Student: A loop histidine, the residue that carries phosphate during catalysis, marks this site on bacterial 2,3-bisphosphoglycerate-dependent phosphoglycerate mutase.

The target sequence is: MDRVIVVRHAEAEGQHRDSPLSHRGLENTRRLVDVLNEHRCCEVIFSSPFLRAVETIKPFAEHHELPIHTDERLKERILSETPLNDWEAILEDSFEDREMKVGDGESSREAKERVSSFLDELEPYSYPLIVTHGNLLAFILEYFGKSVSFQEWKNFSYPDVFLLEKENGTWNFNRIWEN

The starting design, a 94-residue minibinder, is: HLEEERARNERLLAEMQRILAEFVAFRERVAAEGQTPQRLDPESDAEDRRLRAQIYARRRALQESPVLSAEIEAESQPILEVLNPDYAALYADD

Computed backbone of the complex, before any changes:
């Protein structure tokens, strides 16, 4: 594996696994096709099974006649099994305390472990494209060697796109989406 | 015809409101059974997803309309807020 594209889904109408893209999010999927087409086409597409992630890449996948392979390890990090009023503060604290959990939710460590397990299986591929969510985008960048702060996570856009390229044993990171 | 399309938009909104009432009643029943939004049994999860799909399909049809009025668009927005309550972060994704 010497090149990876990582995509955060476009703007959605909600956080439920079946929440679709918003109208603006759908418009941005067409722009995403153009942005991705400026680069060499990926060989395989993996996505979170959440509708907003699948809808984000669907126009690109159809344009190139590539199937979208869903994997549950790419779904967003579960903060809690019950609603949280203070979720942003909890998320911020979890950037420093990787073991912190709320009830039966996932810690940062657990979420990073499942996405790392997925990435370890990508060794057969030279150039995958991965569609996921904001917190998992941060963990994928960490896996390849880029530290991501809470403030940097907060500044990710909908969608967001990172092109990762391995040169001389070192991964380089290029954000190719302009908000 | 534009008048027909405007009448269709009014019907779509009315259908969304009717399905929302069904969704609220369904969610009250499952909560009374002790289920939470993240821990629905398989049958309840399927019903939740089916009702959501019906609302979202009509929302998308409204958004694709060339004659969607600002009034109807504004009236459809509170329906989405009920589907996505302000607890926002069962997931870390906003």
């Amino acid at each position: 594996m010497d090149r990876v594209i990582v995509v955060r889904h476009a703007e959605a109408e909600g956080q439920h696994r079946d929440s679709p893209l918003s109208h603006r999010g759908l418009e941005n999927t067409r722009r995403l096709v153009d942005v991705l087409n400026e680069h060499r086409c990926c060989e395989v597409i993996f996505s979170s099974p959440f509708l907003r992630a699948v809808e984000t890449i669907k126009p690109f996948a159809e344009h190139h006649e590539l199937p979208i392979h869903t994997d549950e390890r790419l779904k967003e990090r579960i903060l809690s099994e019950t609603p949280l009023n203070d979720w942003e503060a909890i998320l911020e604290d979890s950037f420093e305390d990787r073991e912190m959990k709320v009830g039966d939710g996932e810690s940062s460590r657990e979420a990073k472990e499942r996405v790392s397990s997925f990435l370890d299986e990508l060794e057969p591929y030279s150039y995958p494209l991965i569609v996921t969510h904001g917190n998992l985008l941060a963990f994928i960048l960490e896996y390849f060697g880029k530290s991501v702060s809470f403030q940097e996570w907060k500044n990710f856009s909908y969608p967001d796109v990172f092109l990762l390229e391995k040169e001389n044993g070192t991964w380089n990171f290029n954000r190719i989406w302009e908000n | 015809h534009l008048e027909e399309e405007r009448a269709r938009n009014e019907r779509l909104l009315a259908e969304m409101q009717r399905i929302l009432a069904e969704f609220v009643a369904f969610r009250e029943r499952v909560a009374a059974e002790g289920q939470t939004p993240q821990r629905l049994d398989p049958e309840s999860d399927a019903e939740d997803r089916r009702l959501r799909a019906q609302i979202y399909a009509r929302r998308r049809a409204l958004q694709e309309s060339p004659v969607l009025s600002a009034e109807i668009e504004a009236e459809s927005q509170p329906i989405l807020e009920v589907l996505n309550p302000d607890y926002a972060a069962l997931y870390a994704d906003d």

Tutor: That is target His9, which the binder reaches with its tail. All the structures and shifts in binding we discuss come from computation, not measurement.

Student: Does Q38L improve binding, or is it a liability?

Tutor: It improves predicted binding and becomes the baseline. In this binder loop, leucine rests against target Glu81 as glutamine does, and binder Thr36 gains contact with target Thr82. A nonpolar side chain may better suit the hydrocarbon part of that glutamate.

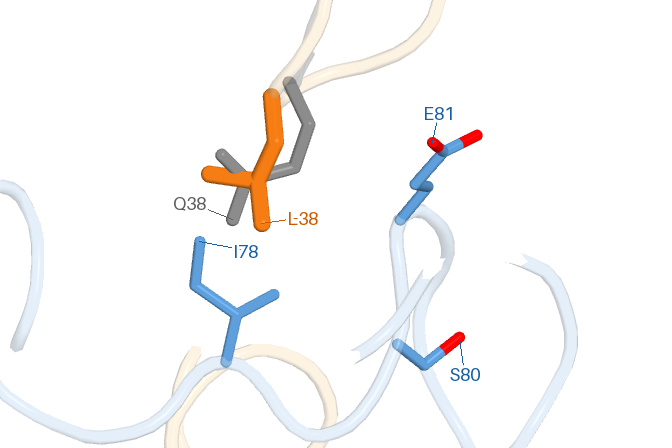
Q38L, with the old side chain gray, the new one orange, and target Ile78, Ser80 and Glu81 blue. Here and below, any dashes link polar atoms that lie close in one sampled model; the discussion ignores those that don't recur across predictions.

Student: Which way does binding move with L38S?

Tutor: Downward, in the prediction. Serine trades packing against target Glu81 for a hydrogen bond to its backbone, and contacts with target Thr82, His16 and Ser19 drop away elsewhere. The new bond apparently cannot replace leucine's bulk.

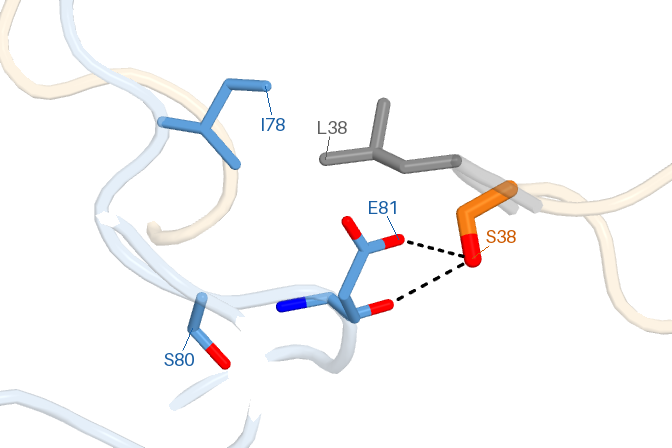
L38S beside target Ile78, Ser80 and Glu81.

Student: Does R52S weaken the interaction?

Tutor: Yes, it is predicted to weaken it greatly. Binder Arg52, on helix 2, lies against target His16 and hydrogen-bonds to it. Serine only grazes that ring, probably because it is too short.

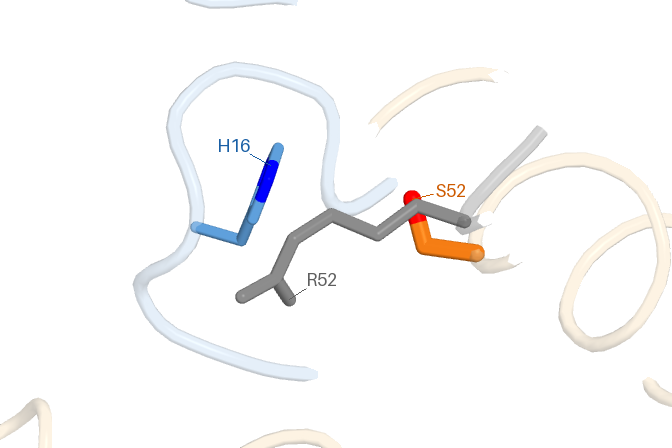
R52S beside target His16.

Student: Is R49Y an improvement or a liability?

Tutor: A predicted liability. Binder Arg49, also on helix 2, forms a salt bridge with target Asp18, despite the like charge of target Arg17 nearby. Tyrosine keeps the packing but loses the bridge, which suggests that the charge matters.

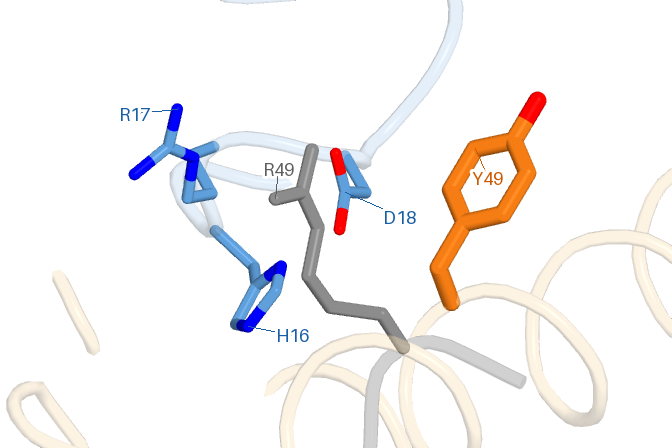
R49Y with target His16, Arg17 and Asp18.

Student: In which direction does R52G+Y87L+L90P+D94H take binding?

Tutor: Steeply downward, as computed. In the baseline, these positions touch target residues including His16, Leu79 and Trp87, but the mutant cannot be placed reliably, so its contacts are unknown. Proline lacks the amide hydrogen that binder Leu90 may need for backbone pairing, though no swap can be blamed alone.

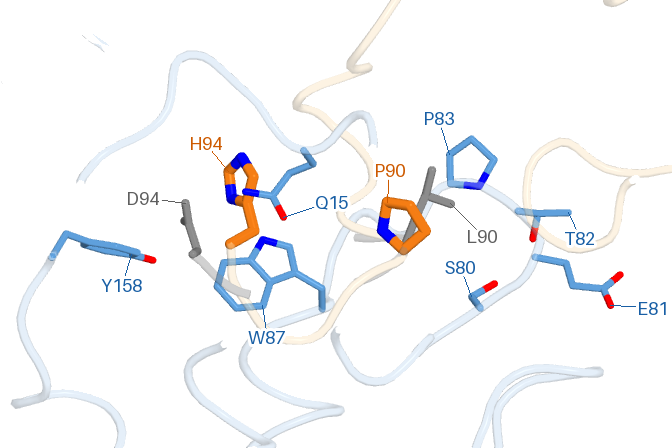
L90P and D94H with target Gln15, Ser80, Glu81, Thr82, Pro83, Trp87 and Tyr158.

Student: Does D48T+A92H+D93K+D94I loosen the binder's hold?

Tutor: Yes, the modelled hold is far weaker, and the binder shifts position. Its tail residue Asp93 makes salt bridges with target Arg8 and Arg52 and hydrogen bonds with target His9 and His133; lysine keeps none. The other swaps give up bonds to target His16, Arg77 and Tyr158. Reversing a charge beside arginines is a plausible cause, but it is not isolated here.

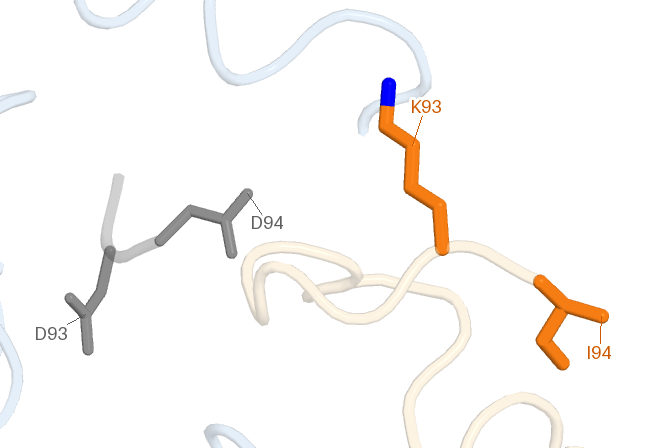
D93K and D94I, with the old binder laid onto the new pose and no target residue near enough to draw.

Student: Does Y87F+A88I+A92P+D94N help binding or hurt it?

Tutor: It is expected to hurt. On binder helix 3, Tyr87 sits against target Gln15 and His16, whereas phenylalanine makes only glancing contacts. In the tail, Pro92 meets target Glu76 and Leu91 but loses alanine's backbone bond to target Arg77. Binder Ile88 and Asn94 keep their backbone bonds, though the latter leaves target Trp87. These effects cannot be separated.

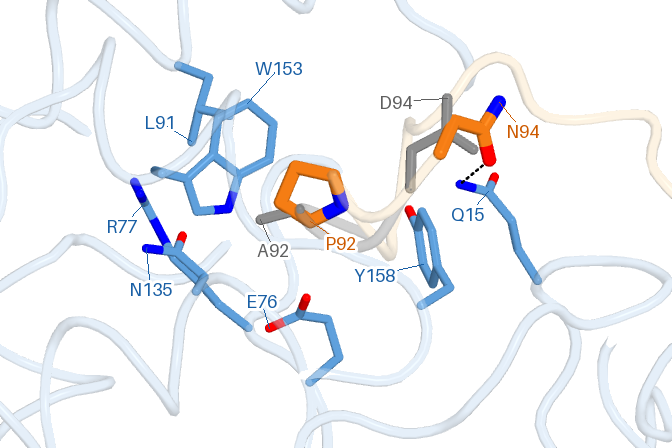
A92P and D94N with target Gln15, Glu76, Arg77, Leu91, Asn135, Trp153 and Tyr158.

Student: Which way does A88P move binding?

Tutor: Neither way appreciably, by prediction, so the baseline stays. Binder Ala88, just past helix 3, bonds through its backbone to target Gln15 and leans on target Trp87. Proline only brushes both, so those contacts seem dispensable, or its rigidity compensates.

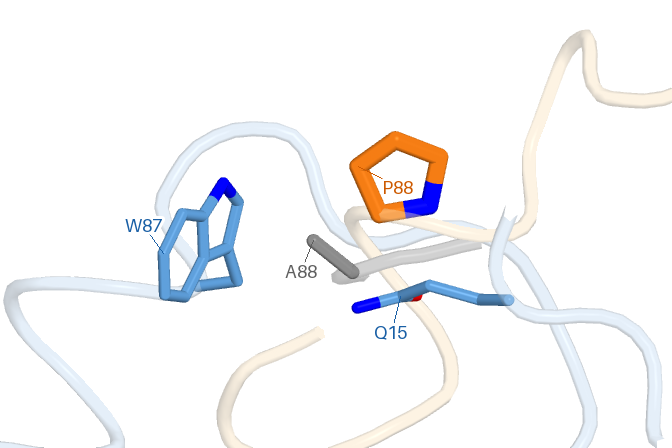
A88P beside target Gln15 and Trp87.

Student: Does A21P+L80V+A89G+A92P weaken the interaction?

Tutor: No, the predicted interaction tightens, and this mutant becomes the baseline. Val80, on binder helix 3, settles against target Glu13, which leucine hardly reaches. Binder Gly89 gives up packing, while its neighbor Ala88 gains a backbone bond to target Leu84, perhaps through glycine's flexibility. Binder Pro92 again exchanges target Arg77 and Leu79 for Glu76 and Leu91, and Pro21, on helix 1, makes no lasting contact. No single swap earns the credit, and A92P also appears in a losing mutant.

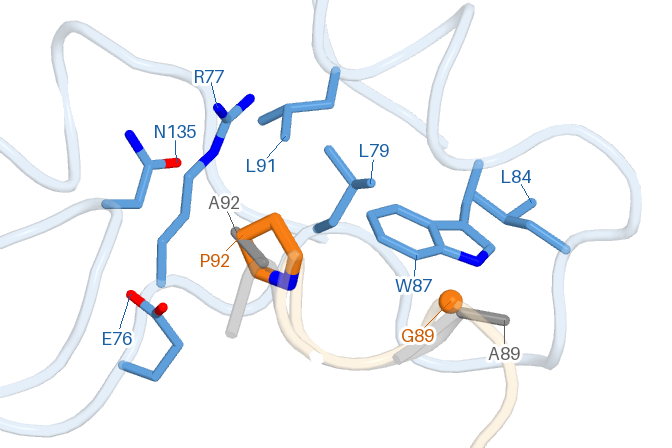
A92P and A89G with target Glu76, Arg77, Leu79, Leu84, Trp87, Leu91 and Asn135.

Student: Is D48V+R49N+R52Y+L90F a gain or a liability?

Tutor: A large liability, as modelled. Binder Val48 loses the hydrogen bond to target His16, and Asn49 the salt bridge to target Asp18. Binder Tyr52 and Phe90 preserve their packing, though the latter drops a backbone bond to target Ser80. Losing polar partners along helix 2 may contribute.

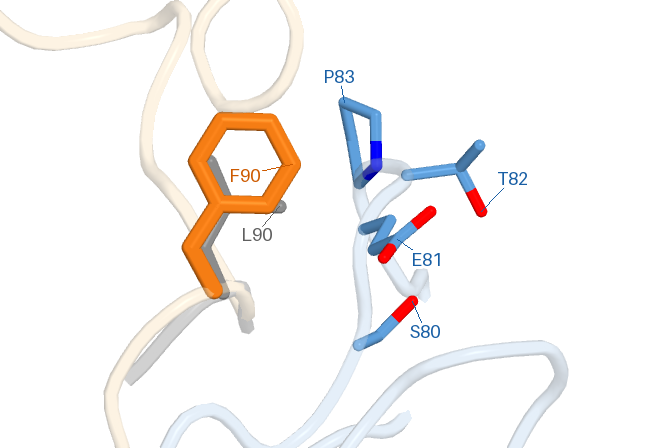
L90F with target Ser80, Glu81, Thr82 and Pro83.

Student: Does binding go up or down with D48E?

Tutor: Neither; predicted binding is about the same, and the swap is not kept. Binder Asp48, on helix 2, hydrogen-bonds to target His16, while the longer glutamate merely skims it. That bond seems to contribute little.

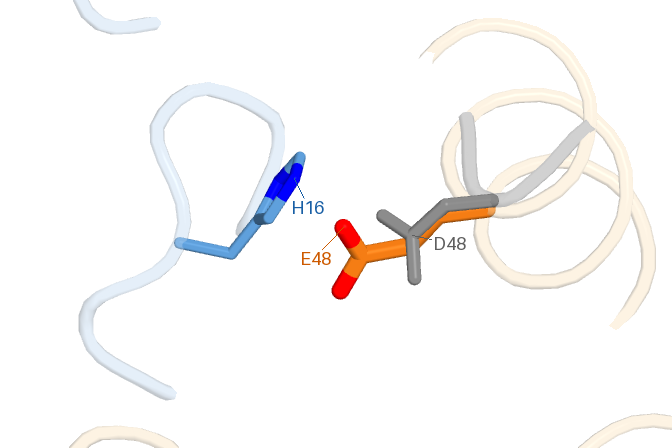
D48E beside target His16.

Student: Does V82E weaken the interaction?

Tutor: No, it is computed to tighten, and Glu82 joins the baseline. Neither valine nor glutamate at this helix 3 position touches the target consistently, so the contacts don't explain the gain.

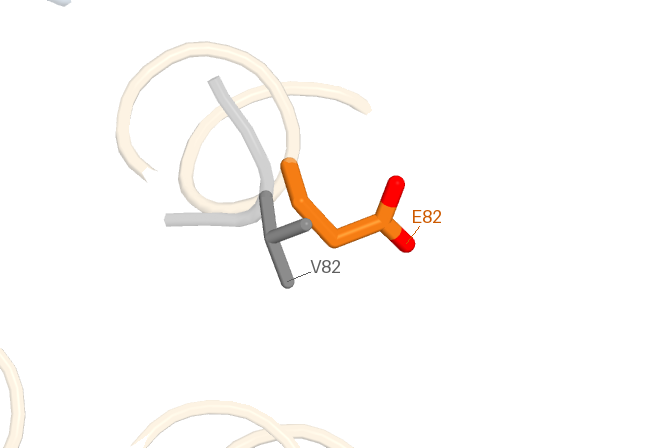
V82E, with no target residue near enough to draw.

Student: Does Q63M+D86N+Y87W+G89L improve binding or set it back?

Tutor: It sets predicted binding back. Methionine keeps the contact with target His23, and tryptophan those with target Gln15 and His16. Binder Asn86 and Leu89 add packing against target Pro83, yet binder Ala88 loses its backbone bond to target Leu84. Replacing glycine may restrict the loop, although the other swaps could matter too.

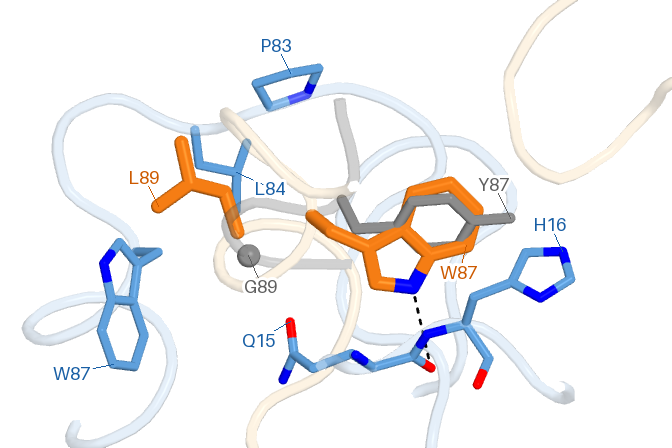
G89L and Y87W with target Gln15, His16, Pro83, Leu84 and Trp87.

Student: What is the direction for L38A?

Tutor: Downward: modelled binding deteriorates. In this baseline, binder Leu38 spans target Ile78 and Glu81. Alanine reaches only Glu81, and binder Arg39 stops packing there, while binder Leu90 loses its bond to target Ser80. Taken with glutamine and serine, this suggests a need for both size and nonpolar character.

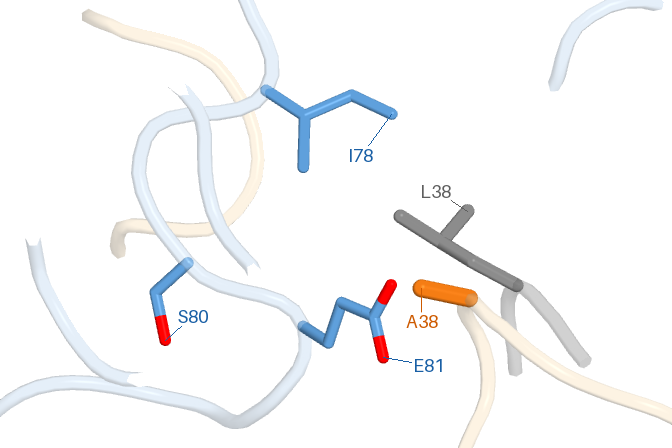
L38A beside target Ile78, Ser80 and Glu81.

Student: Does R49K weaken the interaction?

Tutor: Yes, according to the prediction. Lysine still lies against target Asp18 but, like tyrosine, forms no salt bridge. Positive charge alone seems insufficient; arginine's reach and forked tip probably fit the carboxylate better.

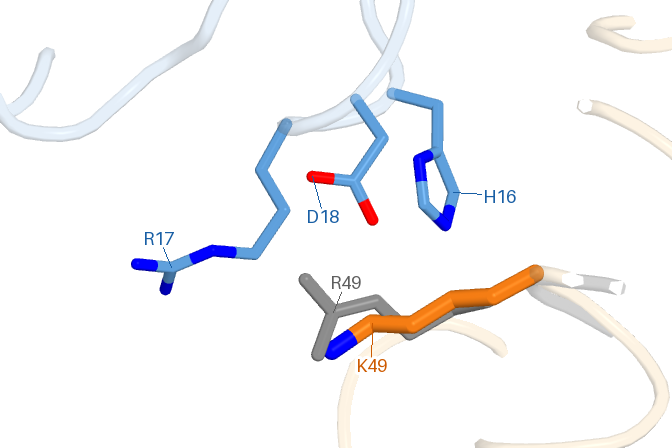
R49K with target His16, Arg17 and Asp18.

Student: Is P37I+Q63R+A88G+P92D an improvement or a liability?

Tutor: A severe predicted liability. Binder Ile37 gains contact with target His16, Arg63 pairs with target Glu13, and Gly88 keeps its backbone bond. But binder Asp92 loses proline's contact with target Trp87 and puts a negative charge near target Glu76. Repulsion is a reasonable suspect, though contacts with target Ile78 and Leu21 also disappear elsewhere.

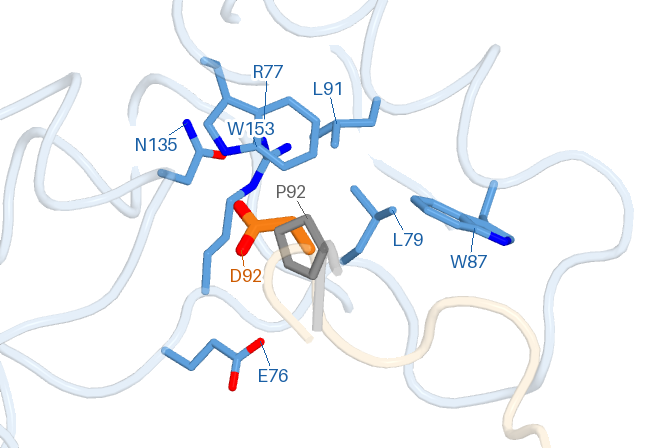
P92D with target Glu76, Arg77, Leu79, Trp87, Leu91, Asn135 and Trp153.

Student: Where does L90K take binding?

Tutor: Downward, as computed. Leu90, in the binder's tail, lies across target Glu81, Thr82 and Pro83. Lysine keeps the backbone bonds, touches target Ile78 and gains a salt bridge to Glu81, but abandons leucine's packing, and binder Leu38 loses Ile78. The charge pair apparently does not cover the cost.

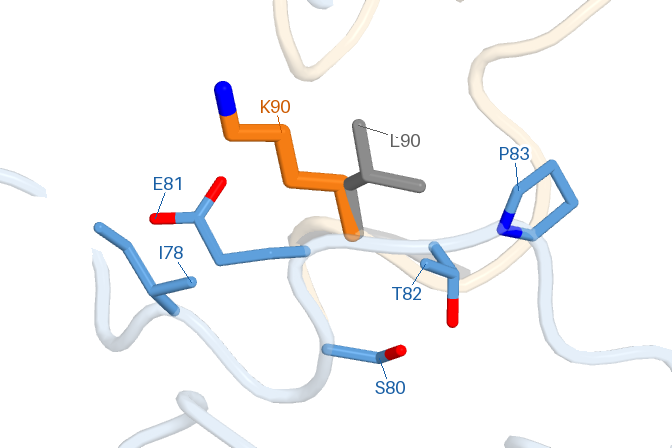
L90K with target Ile78, Ser80, Glu81, Thr82 and Pro83.

Student: Does L90N weaken the interaction?

Tutor: Yes, it is expected to. Asparagine hydrogen-bonds to the backbone of target Ser80 and Thr82, but leucine's packing goes, and binder Tyr87 comes away from target Gln15 and His16. As with lysine, polar contacts seem a poor substitute here.

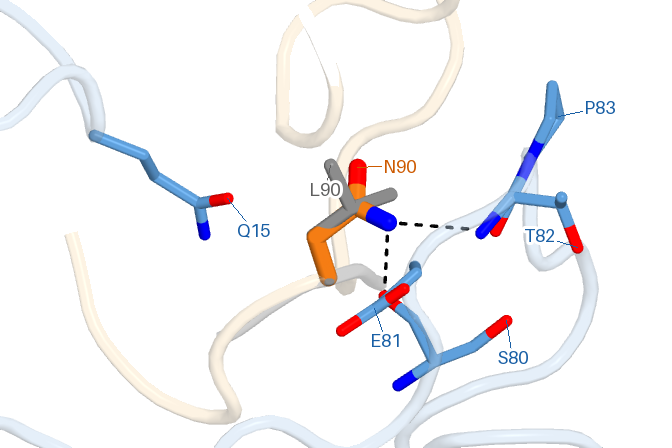
L90N with target Gln15, Ser80, Glu81, Thr82 and Pro83.

Student: Which design comes out best overall?

Tutor: The one carrying A21P+Q38L+L80V+V82E+A89G+A92P. It is predicted to bind far better than the start, and its interface is modelled with confidence.

Its sequence is: HLEEERARNERLLAEMQRILPEFVAFRERVAAEGQTPLRLDPESDAEDRRLRAQIYARRRALQESPVLSAEIEAESQPIVEELNPDYAGLYPDD

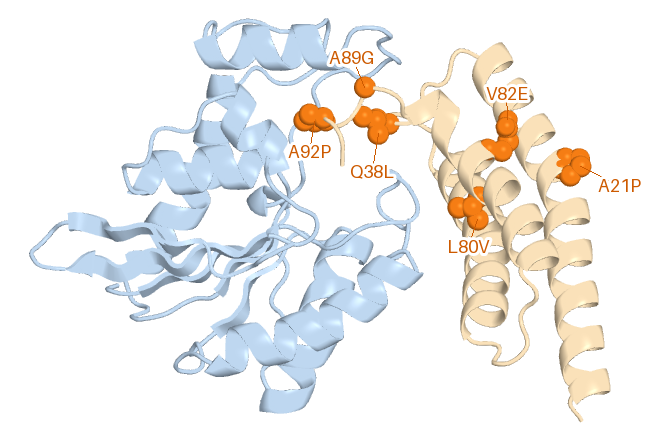
The final complex, with the target pale blue, the binder pale orange, and side chains that differ from the start as orange spheres.

Student: So what does this target want from a binder?

Tutor: The predictions favor leucines at binder positions 38 and 90, against the target loop from Ile78 to Pro83, and arginines at 49 and 52, facing target Asp18 and His16. Single swaps support each, as they do the unexplained binder Glu82. Binder Pro21, Val80, Gly89 and Pro92 are favored only as a group.

The best model also keeps an acidic tail, with binder Asp94 now taking over from Asp93 beside target His9, His133 and Arg52. Binder Tyr56 rests on target Ser19 and Pro20, while binder Arg59 and Arg60 pair with target Glu13 and Glu55, though no swap probes them.

The binder tolerates glutamate at 48 and, in an earlier baseline, proline at 88. The predictions disfavor small side chains at 38 or 52, losing the salt bridge at 49, and trading packing for polar contacts at 90. Less certainly, because the evidence comes from combined swaps, they argue against an acid at 92 or a positive charge at 93.